Designing a minibinder against a Cytophagales nucleotidyltransferase family protein

The target is a nucleotidyltransferase family protein from Cytophagales, or possibly one domain of it. The site combines hydrophobic side chains from strands, loops and a helix with exposed backbone and several acidic residues.

Target sequence: MDLENNEFLLFTACAEQLQLKYLIIGGFAMYLNGLNRATNDVDIWIKPTVENGEKLINVLICMGYSTEELDGLSMLDFRQPQIFGINDELDILTQVHYRFDFDECFLRARSCKNGQGQTLYFLHLNDLRDLKVIAQRPQDLRDVIMIDDFLKFQKINNEPTD

Starting minibinder, 71 residues long: GRPAWTNKPEHIERQVEVLKARLAYLVRRARRSGGSEELIAALIARRRELEANPSLETIRRTQAFIARVLQ

Co-folded model of the target and the binder:
Amino acid sequence: MDLENNEFLLFTACAEQLQLKYLIIGGFAMYLNGLNRATNDVDIWIKPTVENGEKLINVLICMGYSTEELDGLSMLDFRQPQIFGINDELDILTQVHYRFDFDECFLRARSCKNGQGQTLYFLHLNDLRDLKVIAQRPQDLRDVIMIDDFLKFQKINNEPTD
Amino acid sequence: GRPAWTNKPEHIERQVEVLKARLAYLVRRARRSGGSEELIAALIARRRELEANPSLETIRRTQAFIARVLQ
């Protein structure tokens, strides 16, 4: 289970400690929303500000990365669209699509606690669906079908049958 | 020695698609608001550069251009 990945567990602990603003997205966000979705990737959308970019660097130091291992990362403009990977375990993004504002998505976002007591923040299922509709890669289209089936079952279960 | 962070080919592809979509939107907005033909042509040219050379260098130049346009 990606929730139990050691790198991800370190990330959530350090992010909580340093108050990093982030949202889990992608296939792992589907799992956190309650769907049965296996994924190899952990996609993390961070608030695109200079301040939050500095917090990210400190989170990575907290996780045990040296300044040499993070060389050049502080030169990136975190206000701009950035996408990069950390140790082949985590993908970091500052922008997912021009139509999606981080703060608006964060207001709708969901959270849960992991087995270590840290709070995880993840993209609301409706926003996740909309993002996948725009992306339209083969896996995204399969994911939209899965989300729609999930929402259909919730609707049926909540409607009166009298 | 080895950096812990990387820009893999798939990351470059995703970033190019994000920027292409943003440029297409900026063209539409400029047309609706009566933006200059020079601005519209520059936005279209930047999108074409991303399509022709989807590289980190092209991404960085496009980001700098958009930042200046939005100031």

All structures and outcomes here are computed predictions, unconfirmed by experiment. Each mutant is made from and compared with the current lead, the best design so far, which at first is the starting design.

1. What does Trp5Thr do in the binder's opening loop, where tryptophan nestles against target Leu70, Gly72, Leu73, Leu76 and Phe84 and hydrogen-bonds to the Asp71 backbone? The swap is predicted to destabilize the complex greatly, and no reliable binding arrangement emerges. Threonine is probably too small and polar to cover this hydrophobic patch.

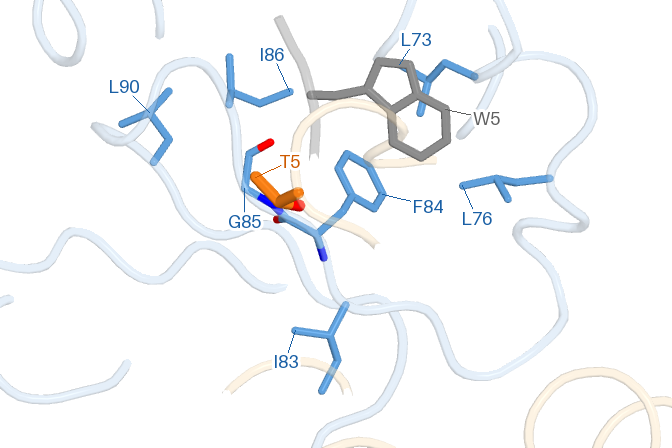
Trp5Thr overlaid on the lead's pose, with the old side chain gray, the new one orange and target residues, including Leu73, Leu76 and Phe84, blue. Only one of the repeated predictions is pictured each time, with dashes for its possible hydrogen bonds; only those that persist from model to model count as bonds in the text.

2. How does Gln63Tyr fare in the binder's third helix, where glutamine rests on target Gln80 and hydrogen-bonds to the Pro81 backbone? It underperforms badly in silico, leaving the binder's placement uncertain. A bulky ring likely cannot reproduce the amide's close approach to the backbone.

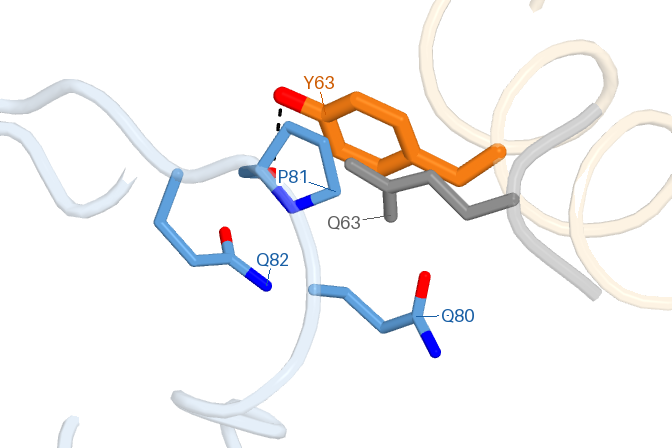
Gln63Tyr beside target Gln80, Pro81 and Gln82.

3. What follows from Arg14Glu, which reverses a first-helix charge that forms salt bridges with target Asp43 and Asp91? The mutant is expected to be a weaker binder. Glu14 pairs with target Arg137 instead, and binder Arg22 gains contact with target Pro81. These gains apparently cannot offset placing a negative charge near the aspartates.

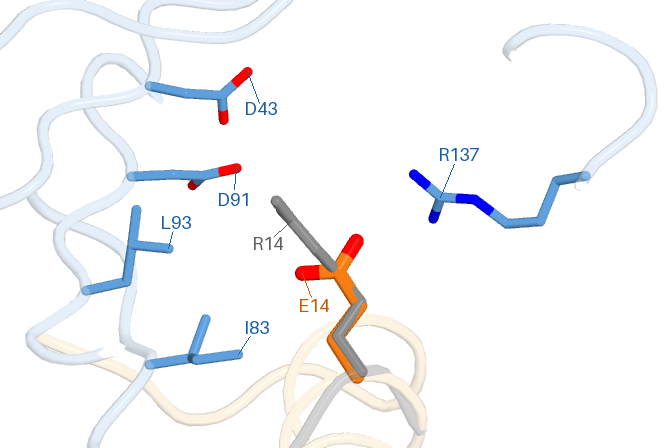
Arg14Glu with target Asp43, Asp91 and Arg137.

4. What happens with Arg2Asp, Glu17Pro and Arg22Leu together? Loop residue Arg2 grazes target Glu69, while in the first helix Glu17 has no steady partner and Arg22 brushes target Gln80, Pro81, Gln95 and Tyr98. The mutant underperforms severely in silico and cannot be placed reliably. Those faint contacts explain little; proline may disrupt the helix, but it is not tested alone.

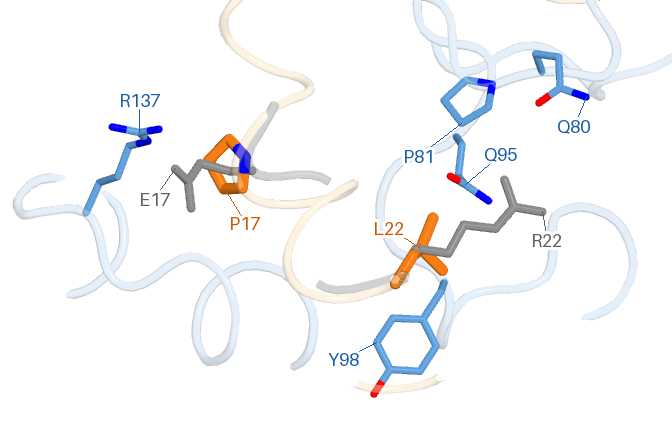
Arg22Leu and Glu17Pro overlaid on the lead's pose, with target Gln80, Pro81, Gln95, Tyr98 and Arg137.

5. How do Thr6Ser, Arg22Ala and Tyr25Lys combine? Thr6 in the loop makes a backbone hydrogen bond with target Gly85, Arg22 skims the surface around target Pro81, and first-helix Tyr25 lies against target Tyr98. The swaps are predicted to destabilize the complex sharply, with no dependable pose. Lost aromatic packing is one plausible cause, though the effects cannot be separated.

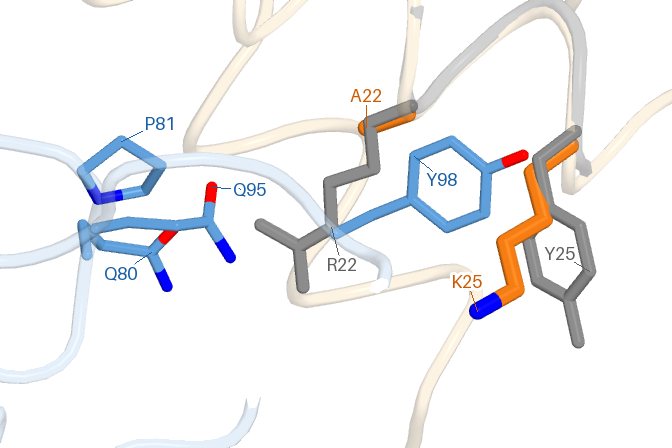
Arg22Ala and Tyr25Lys overlaid on the lead's pose, near target Gln80, Pro81, Gln95 and Tyr98.

6. What about Arg2Lys alone, at the loop position that only grazes target Glu69? It performs about the same in silico, and the current lead stays. Lysine keeps both the positive charge and the glancing contact, which probably explains the tie.

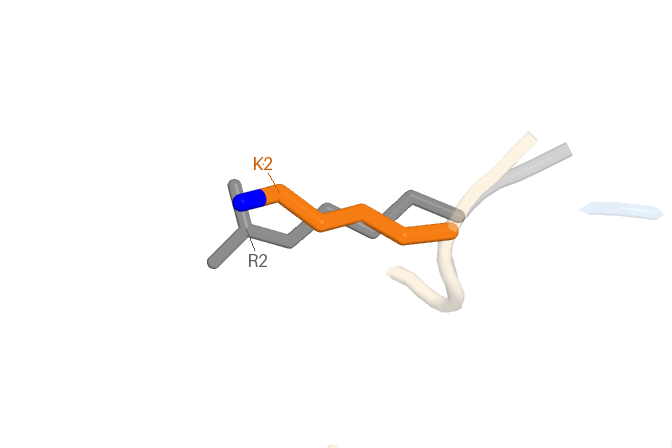
Arg2Lys, with no target residue close enough to draw.

7. What comes of Ala4Gly, His11Tyr and Gln63Val? Loop residue Ala4 touches target Tyr65 and Glu69 and makes backbone hydrogen bonds with Glu69 and Asn87. First-helix His11 sits against target Ile83, Phe84 and Asp91, hydrogen-bonding to the last, and Gln63 bonds to the target's Pro81 backbone. The mutant is expected to be a far weaker binder, and its position is unresolved. A looser loop, crowding at position 11 or lost hydrogen bonds could each contribute.

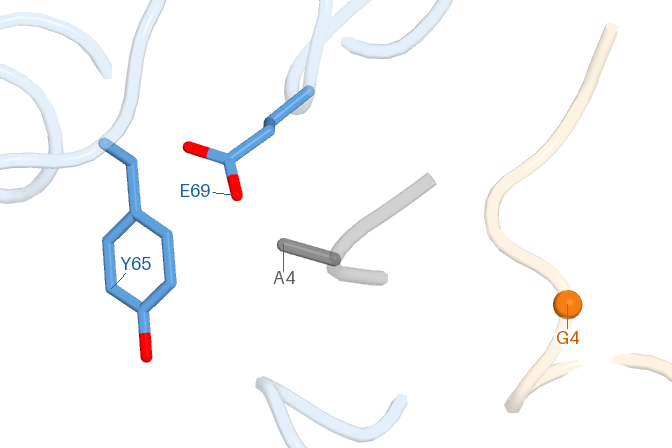
Ala4Gly overlaid on the lead's pose, beside target Tyr65 and Glu69.

8. What does Gln15Arg do in the first helix, where glutamine lies across target Pro81, Gln82 and Ile83 and hydrogen-bonds to the Pro81 backbone? It underperforms in silico. Arginine hydrogen-bonds to Gln82 and still contacts Gln82 and Ile83, but leaves Pro81. A long, charged side chain probably suits this partly hydrophobic spot poorly.

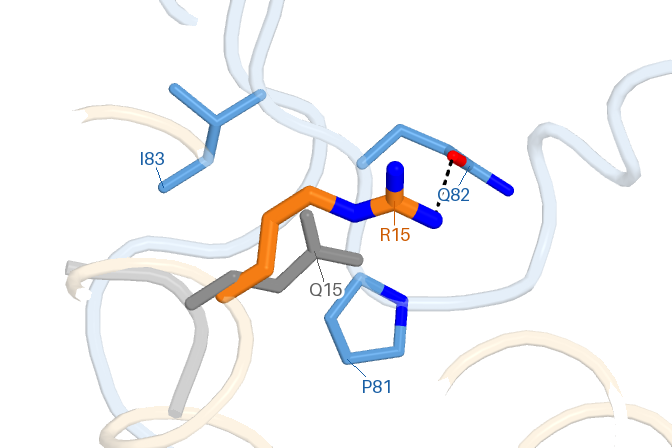
Gln15Arg with target Pro81, Gln82 and Ile83.

9. How does the binder respond to Trp5Gln, Lys8Tyr and His11Ser? Trp5 covers the target's leucine-rich patch, loop residue Lys8 forms a salt bridge with target Asp88, and His11 meets target Ile83, Phe84 and Asp91. The swaps are predicted to destabilize the complex greatly, leaving no trustworthy pose. Given the first mutant, losing tryptophan may be enough, although the other swaps could add to the damage.

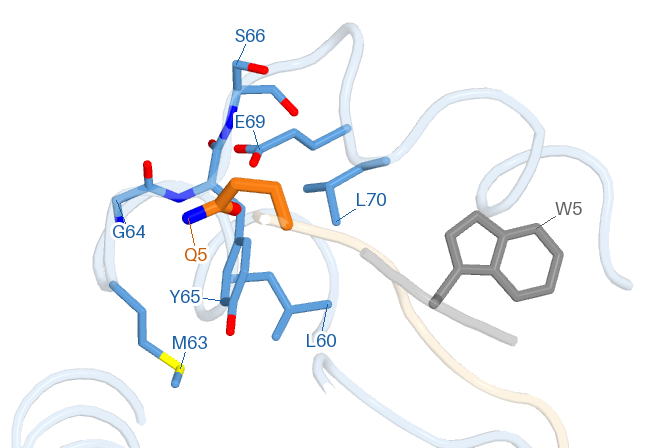
Trp5Gln overlaid on the lead's pose, with target residues including Met63, Tyr65, Glu69 and Leu70.

10. What is the effect of Ala21Leu, Gln63Asn and Ala67Gly? First-helix Ala21 touches target Tyr98, while in the third helix Gln63 engages target Gln80 and Pro81, and Ala67 just reaches Gln80. The mutant underperforms by a wide margin in silico, with no settled placement. Asparagine may be too short for the backbone bond, leucine may crowd Tyr98, or glycine may weaken the helix.

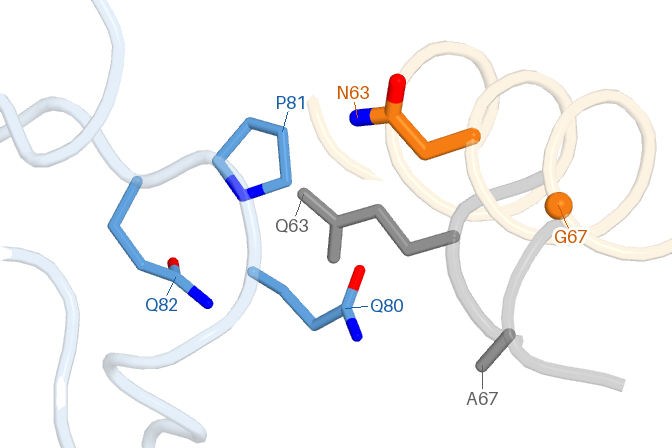
Gln63Asn and Ala67Gly near target Gln80, Pro81 and Gln82.

11. Where do Ala4Tyr, Glu17Asp and Tyr25Phe leave the design? Ala4 sits against target Tyr65 and Glu69, Glu17 has no lasting contact, and Tyr25 leans on target Tyr98. This mutant is expected to be a much weaker binder, and its pose is uncertain. A large ring at position 4 might pry apart the loop's backbone bonds to the target, but the subtler swaps cannot be ruled out.

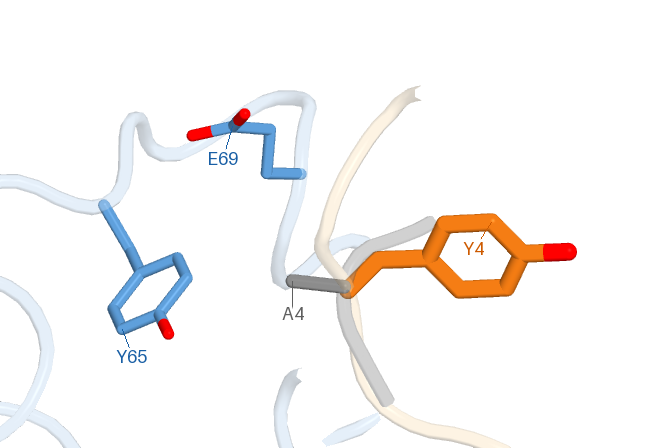
Ala4Tyr beside target Tyr65 and Glu69.

12. What does Gln15Leu do to the position that spans target Pro81, Gln82 and Ile83 and hydrogen-bonds to the Pro81 backbone? It is predicted to stabilize the complex greatly, and this mutant becomes the current lead. Leucine gives up the hydrogen bond but keeps the packing. Together with the arginine result, this suggests that a nonpolar fit against proline and isoleucine matters more here than a polar bond.

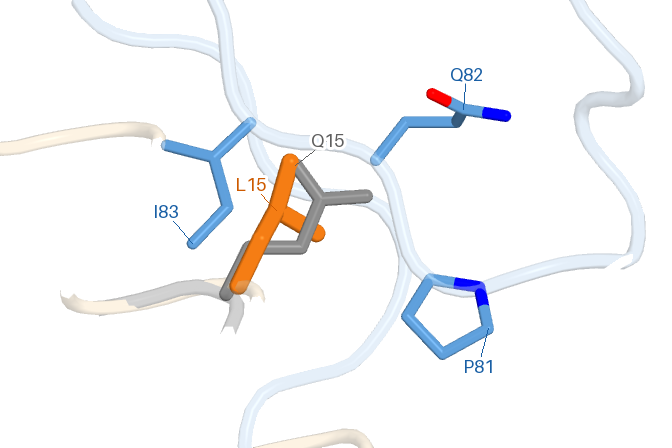
Gln15Leu with target Pro81, Gln82 and Ile83.

13. With Leu15 in place, what happens when Asn7Ile replaces a loop residue that hydrogen-bonds to the backbone of target Ile83? Predicted binding is essentially unchanged, and the swap is not kept. Isoleucine rests on target Phe84 instead, perhaps an even trade of hydrogen bonding for hydrophobic contact.

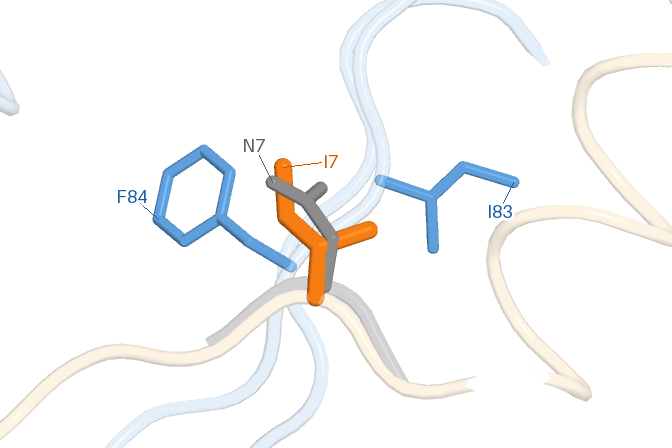
Asn7Ile beside target Ile83 and Phe84.

14. How does Arg28Lys fare in the first helix, where arginine hydrogen-bonds to target Tyr98? It comes out about level in silico, so arginine stays. Lysine has no persistent target contact, suggesting that this hydrogen bond contributes little.

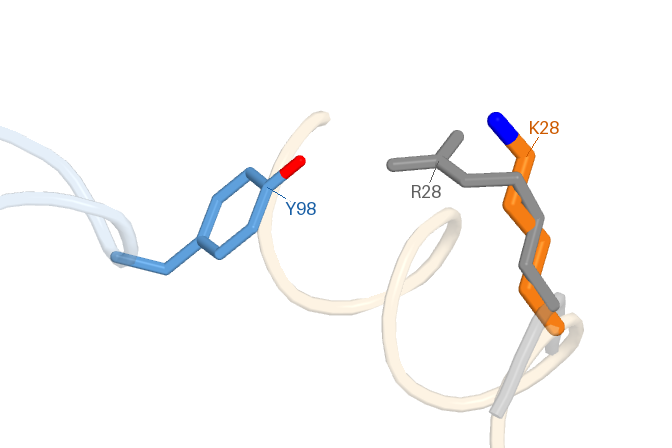
Arg28Lys near target Tyr98.

15. What results from Asn7Tyr, Val18Ile and Arg22Leu? In the current lead, Asn7 bonds to the target's Ile83 backbone, first-helix Val18 and Arg22 both touch target Pro81, and Arg22 hydrogen-bonds to target Gln80. The mutant outperforms in silico and becomes the current lead with all three swaps. Tyr7 lies against target Phe84, Ile18 reaches Val96 as well as Pro81, and Leu22 stays on Pro81 without the Gln80 bond. Binder Arg60 also loses its hydrogen bond to target Gln82. Broader hydrophobic contact likely outweighs these losses, though no single swap can take the credit.

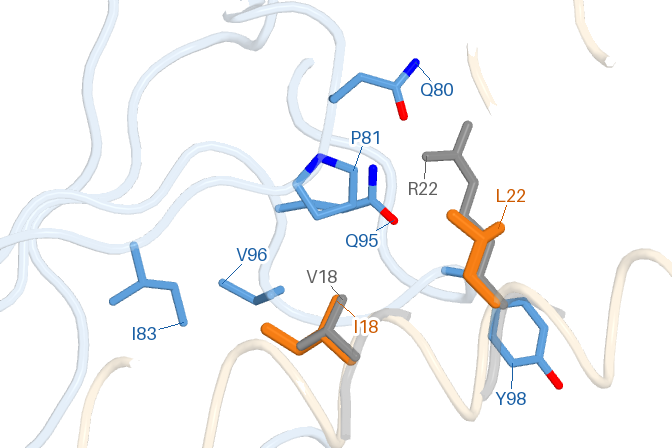
Val18Ile and Arg22Leu with target residues including Gln80, Pro81, Val96 and Tyr98.

16. What do Leu15Ile, Ala21Ser and Ala67Ser do together? Leu15 covers target Pro81, Gln82 and Ile83, Ala21 touches target Tyr98, and Ala67 brushes target Asp77 and Gln80. The mutant is expected to bind about as well and is not carried forward. Ile15 keeps Gln82 and Ile83 but leaves Pro81, Ser21 stays on Tyr98, and Ser67 hydrogen-bonds to Gln80. Elsewhere, binder Arg14 gains contact with target Ile83 and Leu22 with Tyr98, while binder Lys8 leaves Asp88 and Gln63 loses a hydrogen bond to Gln82. The gains and losses may simply cancel.

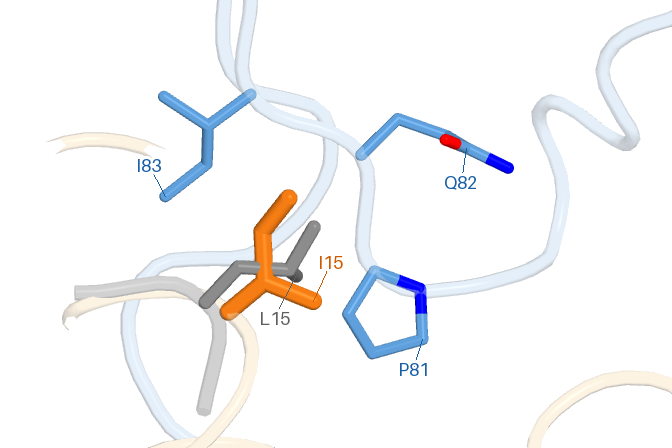
Leu15Ile with target Pro81, Gln82 and Ile83.

The best design overall is mutant 15, carrying Asn7Tyr, Gln15Leu, Val18Ile and Arg22Leu. It far outperforms the starting design in silico, and its interface is predicted with confidence.

Final sequence: GRPAWTYKPEHIERLVEILKALLAYLVRRARRSGGSEELIAALIARRRELEANPSLETIRRTQAFIARVLQ

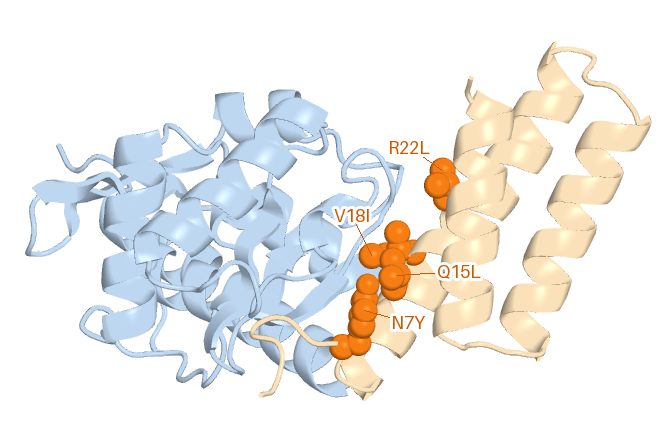
The whole final complex, with the target pale blue, the binder pale orange and side chains that differ from the start as orange spheres.

What does this target want from a binder? In the opening loop, the predictions favor tryptophan at position 5 against the target's Leu70, Leu73, Leu76 and Phe84. The favored designs flank it with backbone hydrogen bonds from Ala4 and Thr6, and position 7 accepts a hydrophobic or aromatic side chain facing target Phe84.

Along the first helix, the predictions favor aliphatic side chains around target Pro81 and Ile83, most clearly leucine at 15, with Ile18 and Leu22 supported only as part of a group. They prefer arginine to glutamate at 14, near target Asp43. In the third helix, they favor glutamine at 63, which reaches the target's Pro81 backbone. Binder His11 and Tyr25 keep their contacts in the best design, though neither is tested alone, while positions 2 and 28 tolerate lysine.

The predictions disfavor a small polar residue at 5, a negative charge at 14, arginine at 15 and a bulky ring at 63. Proline within the first helix and replacements for Ala4 also look risky, although that evidence comes only from combined swaps.